The binder covers a patch of β-strands and adjoining loops on a single-stranded DNA-binding protein from Rhodococcus, a surface where aromatic and aliphatic side chains lie among charged ones. All structures and binding outcomes described here are computed, not measured.

The target sequence is: MALANLSGKGFIIGEIELKFIGDRPVANFPVAFNKDKKNESTGQWEKDKSAVIRCAAWGPLAEFVKENFDAKTEIELSGEFYIRPYEKDGETRQSAELTVRTVSSPIPKRKSNNDAPADPWGSA

The starting design, a 94-residue minibinder, is: GLYNHYYGGLANLLSREQLEELIDIFDFFRPDDGNGLGDVERALRRILRARRRGEDVERVIRRAVREFLRKYNYPAEAEEYFVDFFRRAVAANQ

The two are predicted to dock like this:
Amino acid sequence: MALANLSGKGFIIGEIELKFIGDRPVANFPVAFNKDKKNESTGQWEKDKSAVIRCAAWGPLAEFVKENFDAKTEIELSGEFYIRPYEKDGETRQSAELTVRTVSSPIPKRKSNNDAPADPWGSA
Amino acid sequence: GLYNHYYGGLANLLSREQLEELIDIFDFFRPDDGNGLGDVERALRRILRARRRGEDVERVIRRAVREFLRKYNYPAEAEEYFVDFFRRAVAANQ
């Protein structure tokens, strides 16, 4: 038996925190998974259900995520989901956690361009 | 804050740099208020006792780390991070 896997497209709602513990990188970042519904009266889309999950990437994946994603961007990912109880200010709280196994979104092309500005003379 | 609660016990076992690293780890993972540092002190004392007895220190470190991770529901991926921390802490504590 194993913990449930969660996968989906989410939105990174905060900064990706990268830290080294010794020589080992780890990153944490909050991801919102939202389901929208169409308001039948206005024709506009609105939030129906949502979840905010604290995602962790370990090892080289942590650096990859930090280098290739940003706050306020979409990310497709999968991983092992669990609830971690903790105490804060005398209260027991619960944190929804995801240990990231894969990231599925394309890497932004500009970051892959060796930090050079986009070529304005592109060979049309 | 958290540093002051565990300063006496852990300060006798860890260097200032190691204490700062440990506190950064707990800040980053956002564990229980102060609870994890007490367990780290107990684990480190157990490991040092095992070394004095000539036991397999590496095996004792891994067991203590796995017990700690299970208690606080940390993912298995964290094991090598804490094992490495304890190895360095034990090596520095001659």

Each variant is compared with the baseline, the best design so far, and every substitution is in the binder.

Does Y81G leave binding unchanged? No, predicted binding drops steeply. From helix 5, binder Y81 rests against target I21, R24, P25, V26 and W58, and hydrogen-bonds to the backbone of P25 and G59. Glycine has no side chain to do either job, which probably explains why the variant cannot be placed reliably on the target.

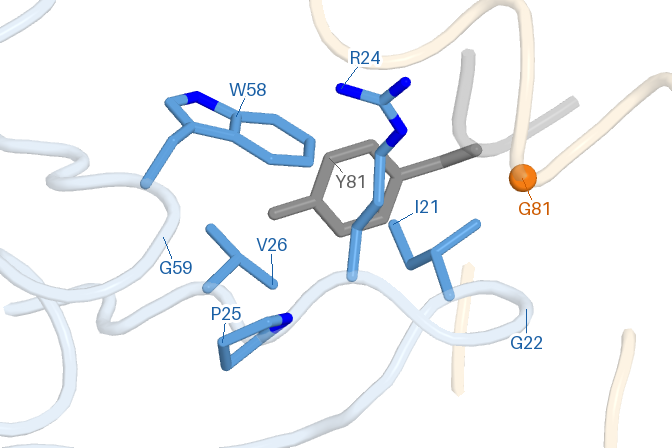
Y81G near target I21, P25, W58 and G59, with the old side chain in gray, the new residue in orange and target residues in blue. In every panel, a dashed line is a polar contact in that particular model; the text follows the consensus of the predictions, so the two can differ.

Does E77Q make this a weaker binder? No, predicted binding is about the same. At this helix 5 position, glutamine lies against target W58 and T99 as glutamate does, though binder P75 loses touch with target Y82. The charge seems dispensable, but the baseline keeps E77.

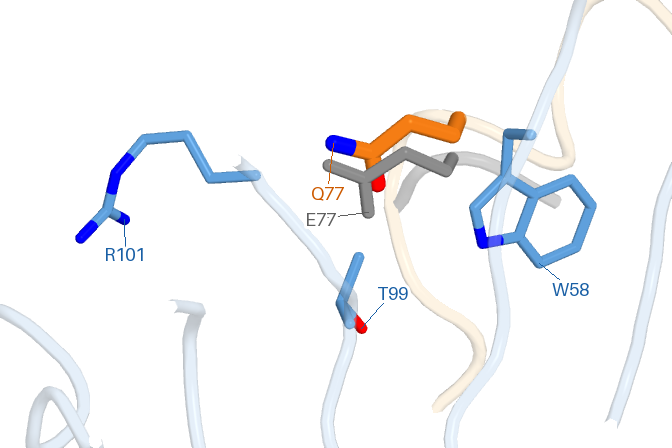
E77Q beside target W58, T99 and R101.

What does D24E do to the interaction with the target? Nothing notable; the modelled interaction holds. Either acid only grazes target K19 from helix 2, so the extra length finds no new partner. D24 stays.

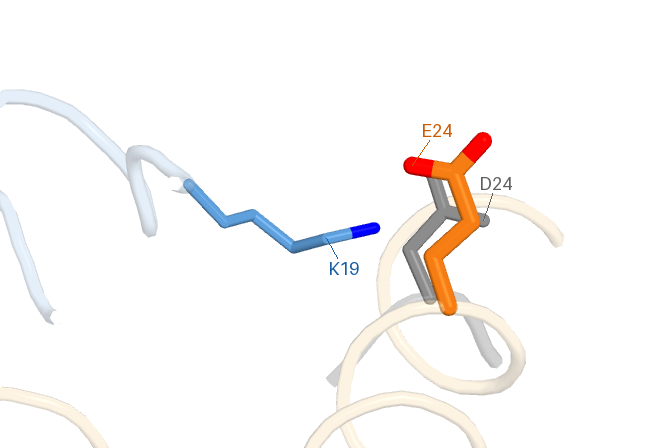
D24E with target K19.

Any binding penalty from A78M? Yes, a predicted penalty. Binder A78 in helix 5 sits against target W58, and with methionine no dependable binding arrangement emerges. A space that suits a methyl group is probably too tight for the longer chain.

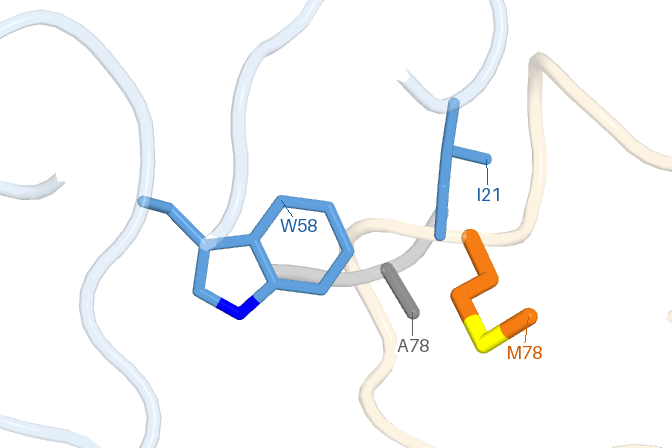
A78M near target I21 and W58.

Does Y81F leave binding unchanged? No, computed binding goes down, and the binder's placement becomes uncertain. Phenylalanine keeps the ring but lacks the hydroxyl that bonds to the target backbone at P25 and G59. The loss is smaller than with glycine, suggesting that both ring and hydroxyl contribute.

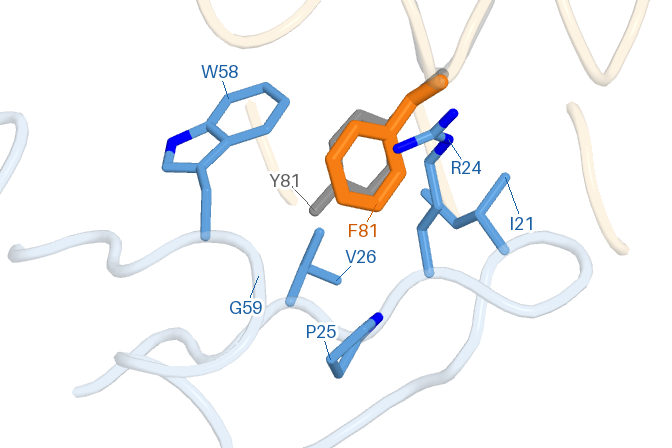
Y81F among target P25, V26, W58 and G59.

Does F29N make this a weaker binder? Yes, it is predicted to be weaker. Binder F29 in helix 2 nestles against target I21, V26 and W58, while its backbone hydrogen-bonds to target R84. The variant has no convincing fit, plausibly because small, polar asparagine covers these nonpolar groups poorly.

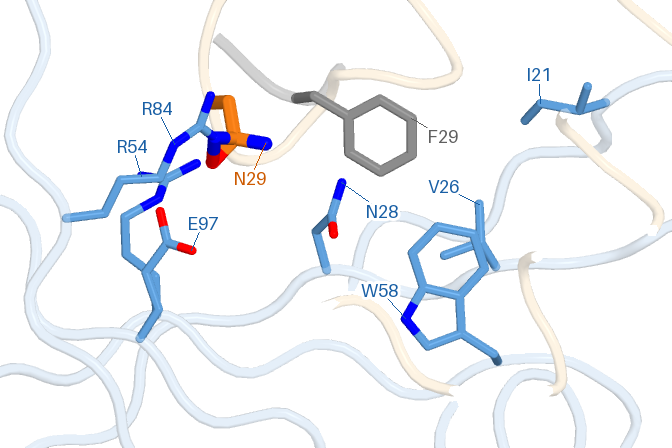
F29N with target I21, V26, W58 and R84.

Say what F28Y does to the interaction. It loosens the modelled interaction. Binder F28 in helix 2 lies across target E17, K19, V26, A27 and N28, with a backbone hydrogen bond to R54. The added hydroxyl may lack room or a bonding partner, but the variant's position is too uncertain to tell.

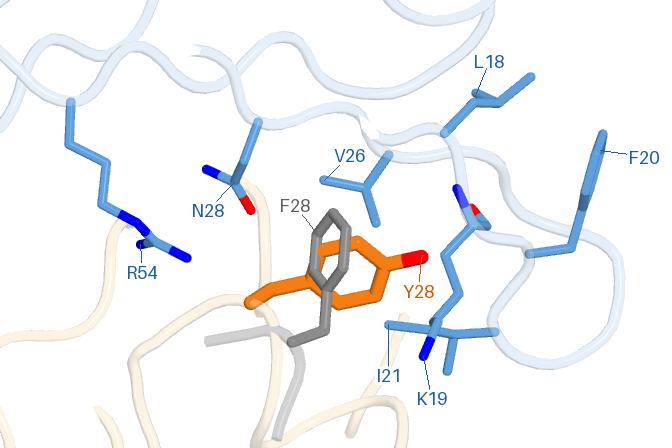
F28Y overlaid on the baseline's pose, near target K19, V26, N28 and R54.

Any binding penalty from F29H? Yes, a penalty is expected. Histidine retains a flat ring, yet like asparagine it yields no trustworthy complex. Target I21, V26 and W58 apparently prefer something larger and less polar.

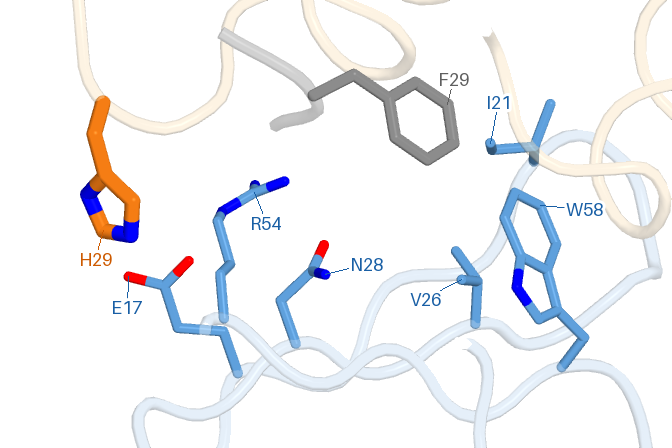
F29H overlaid on the baseline's pose, near target I21, V26 and W58.

Does D84Q leave binding unchanged? No, predicted binding falls sharply. Binder D84 in helix 5 only brushes target R24, yet glutamine leaves the binder without a well-defined placement. Lost attraction to the arginine may contribute, but so light a contact does not explain so large a drop.

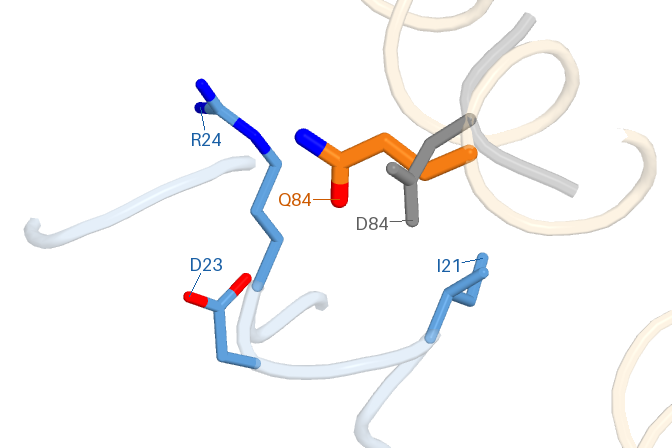
D84Q beside target I21, D23 and R24.

Does Y81D make this a weaker binder? Yes, far weaker in the prediction, with no reliable docking. Aspartate is probably too short to replace tyrosine's packing and hydrogen bonds, and burying its charge beside target I21, V26 and W58 would be costly.

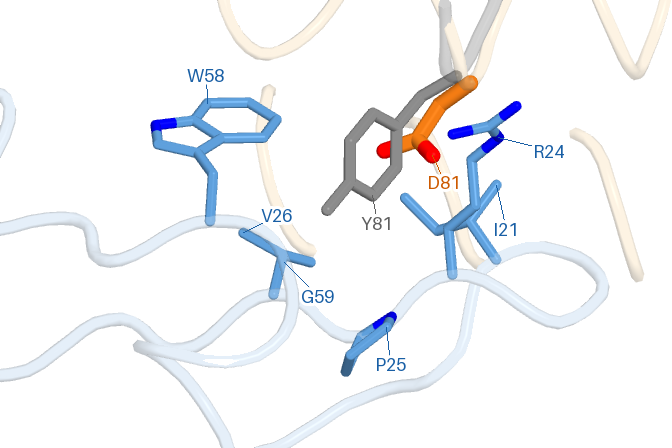
Y81D overlaid on the baseline's pose, among target I21, R24, V26 and W58.

What does Y74E do to the interaction? Nothing notable; it is predicted to hold. Binder Y74, in the loop before helix 5, leans on target R84, whereas glutamate makes no lasting contact. Binder R30 also comes near the like charge of R84. The tyrosine's contact appears expendable, though the starting design remains the baseline.

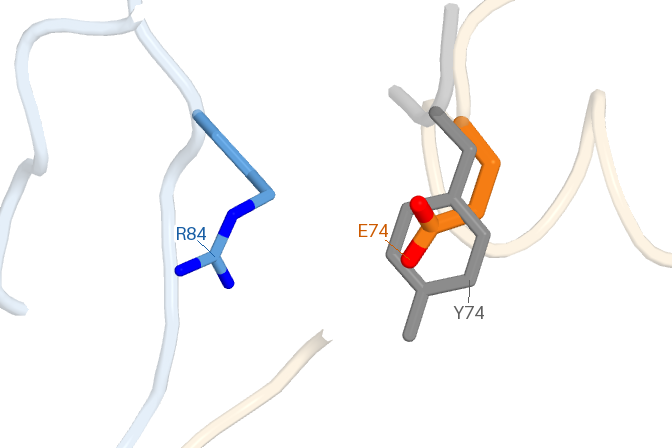
Y74E with target R84.

Any binding penalty from P31L? None; it brings a predicted bonus. In the loop after helix 2, proline skims target R84, and leucine skims both R84 and E87. The clearer changes lie elsewhere: binder R30 settles against target Y86, and binder E80 gains packing and a salt bridge with target R24, while binder P75 leaves target Y82. Removing proline's backbone constraint may let the binder seat itself better. P31L joins the baseline.

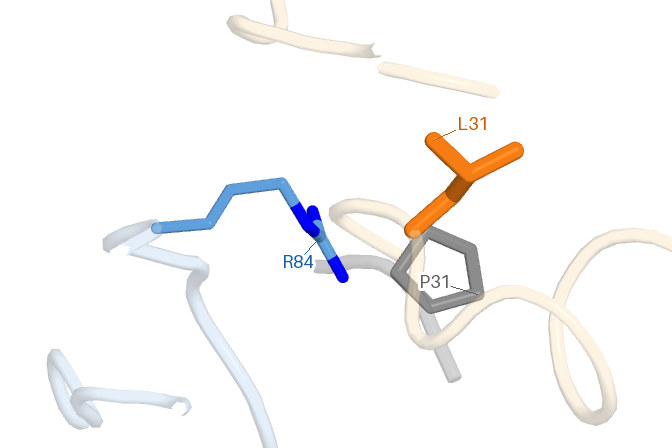
P31L beside target R84.

Does D27E leave binding unchanged? Yes, computed binding is essentially unchanged. Neither acid keeps a target contact from this helix 2 position. Binder D33 now meets target E87 and binder D84 forms a salt bridge with target R24, but the backbone of binder R30 loses its hydrogen bond to target R84. These shifts may offset one another, and D27 stays.

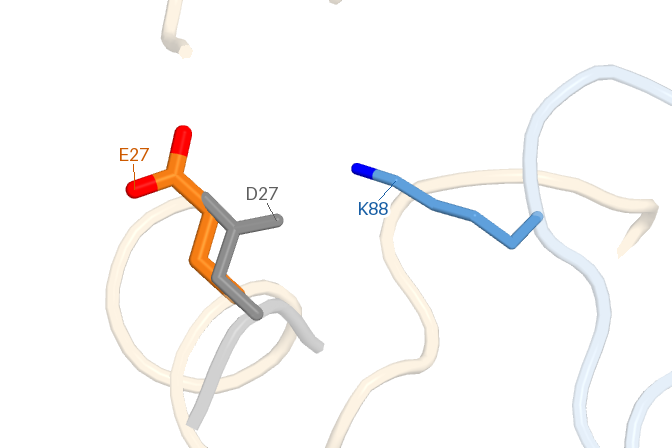
D27E with target K88.

Does Y74L make this a weaker binder? No, it is predicted to be a stronger one. In the current baseline, binder Y74 presses on target W58 and R84; leucine has only glancing contact with Y82 and R84. However, the backbones of binder Y72 and N73 gain hydrogen bonds to target R84, and N73 also bonds to the backbone of target P85.

Leucine may let the loop settle closer. Removing the ring is perhaps not enough, since glutamate brings no gain here, although that variant also lacks P31L. The baseline becomes P31L+Y74L.

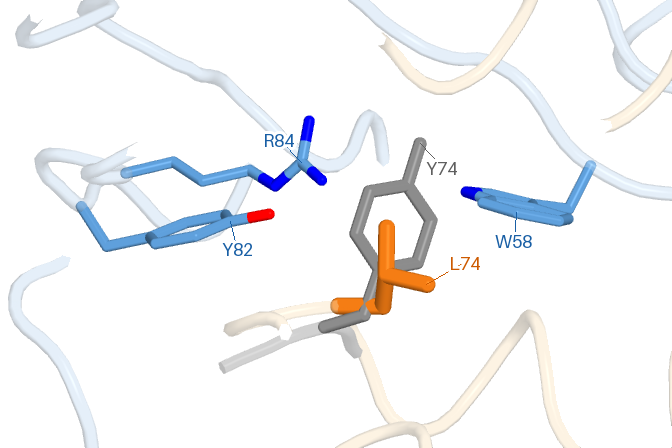
Y74L near target W58, Y82 and R84.

Say what R88Q does to the interaction. It loosens the computed interaction. Binder R88 in helix 5 just reaches target I21 and G22, and the shorter, neutral glutamine keeps no regular contact. Binder N73 loses its backbone hydrogen bond to target R84, while binder D84 gains a salt bridge with target R24. Arginine may help position the binder, though these contacts leave the cause unclear.

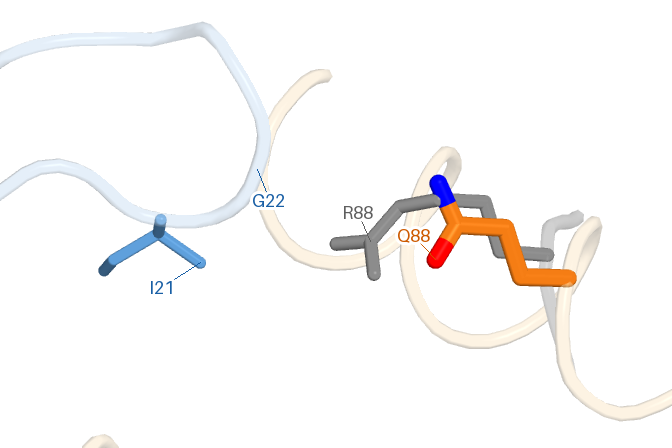
R88Q beside target I21 and G22.

Any binding penalty from F29L? Yes, the prediction shows one. Leucine keeps the contact with target W58 and the backbone hydrogen bond to R84, but loses I21. Binder Y72 and N73 also lose their hydrogen bonds to the target's R84–P85 stretch. Taken with asparagine and histidine, this suggests that the site needs phenylalanine's size and shape as well as its nonpolar character.

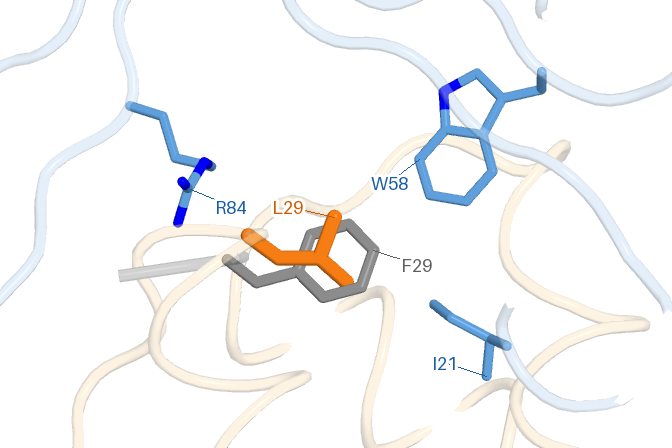
F29L with target I21, W58 and R84.

Does E80M leave binding unchanged? Yes, predicted binding stays about level. Methionine lies along target R24 from helix 5 just as glutamate does, and binder D84 picks up packing and a salt bridge with that arginine. An acid at binder position 80 seems optional, perhaps because D84 is nearby. The baseline retains E80.

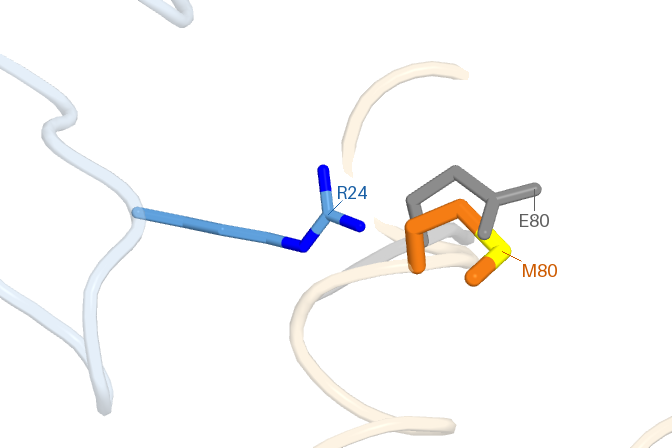
E80M beside target R24.

Does R30V make this a weaker binder? Yes, it is expected to be weaker. From the loop after helix 2, binder R30 lies against target R54 and Y86 and hydrogen-bonds to S95. Valine removes the like-charge pairing with R54 but keeps only the Y86 contact, and binder N73 loses its backbone bond to target R84. Arginine's reach and hydrogen bonding apparently outweigh the repulsion.

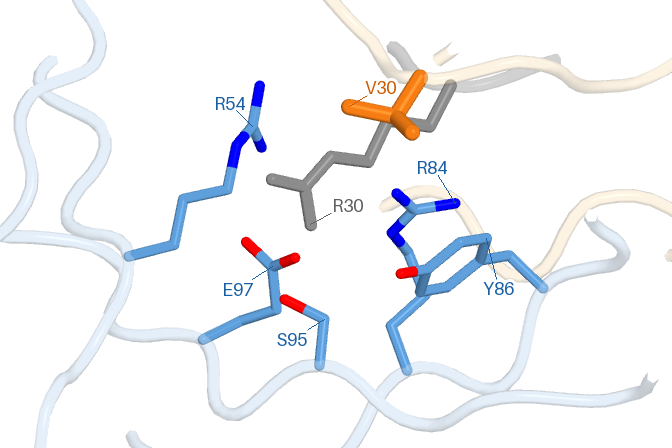
R30V near target R54, R84, Y86 and S95.

The best design overall is P31L+Y74L. Its predicted binding is far better than that of the starting design, and its interface is modelled with moderate confidence.

Its sequence is: GLYNHYYGGLANLLSREQLEELIDIFDFFRLDDGNGLGDVERALRRILRARRRGEDVERVIRRAVREFLRKYNLPAEAEEYFVDFFRRAVAANQ

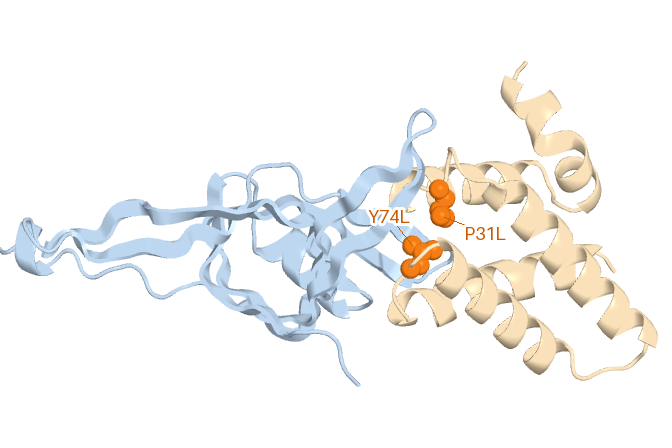
The whole final complex, with the target in pale blue, the binder in pale orange and the side chains changed by P31L+Y74L as orange spheres.

Against this target, the predictions favor an interface carried by three aromatic binder residues. Position 81 calls for tyrosine, with its ring against target I21, V26 and W58 and its hydroxyl bonded to the target backbone. Positions 28 and 29 call for phenylalanine, the first lying across the strands and the second spanning target I21 and W58. Beside that tryptophan, binder position 78 fares better as a small alanine.

Around this core, the predictions favor leucine at binder loop positions 31 and 74, apparently for the contacts that other residues then make, including the hydrogen bonds to target R84 and P85 that accompany L74. They also favor keeping the long binder R30, along with D84 and R88, even though those two touch the target only lightly. Binder positions 24, 27, 77 and 80 tolerate the substitutions tried, without benefit. The changes to avoid are shrinking the aromatic anchors, adding polarity at 28 or 29, removing the hydroxyl at 81, adding bulk at 78, and trading the charged side chains at 30, 84 or 88 for the neutral ones tried here.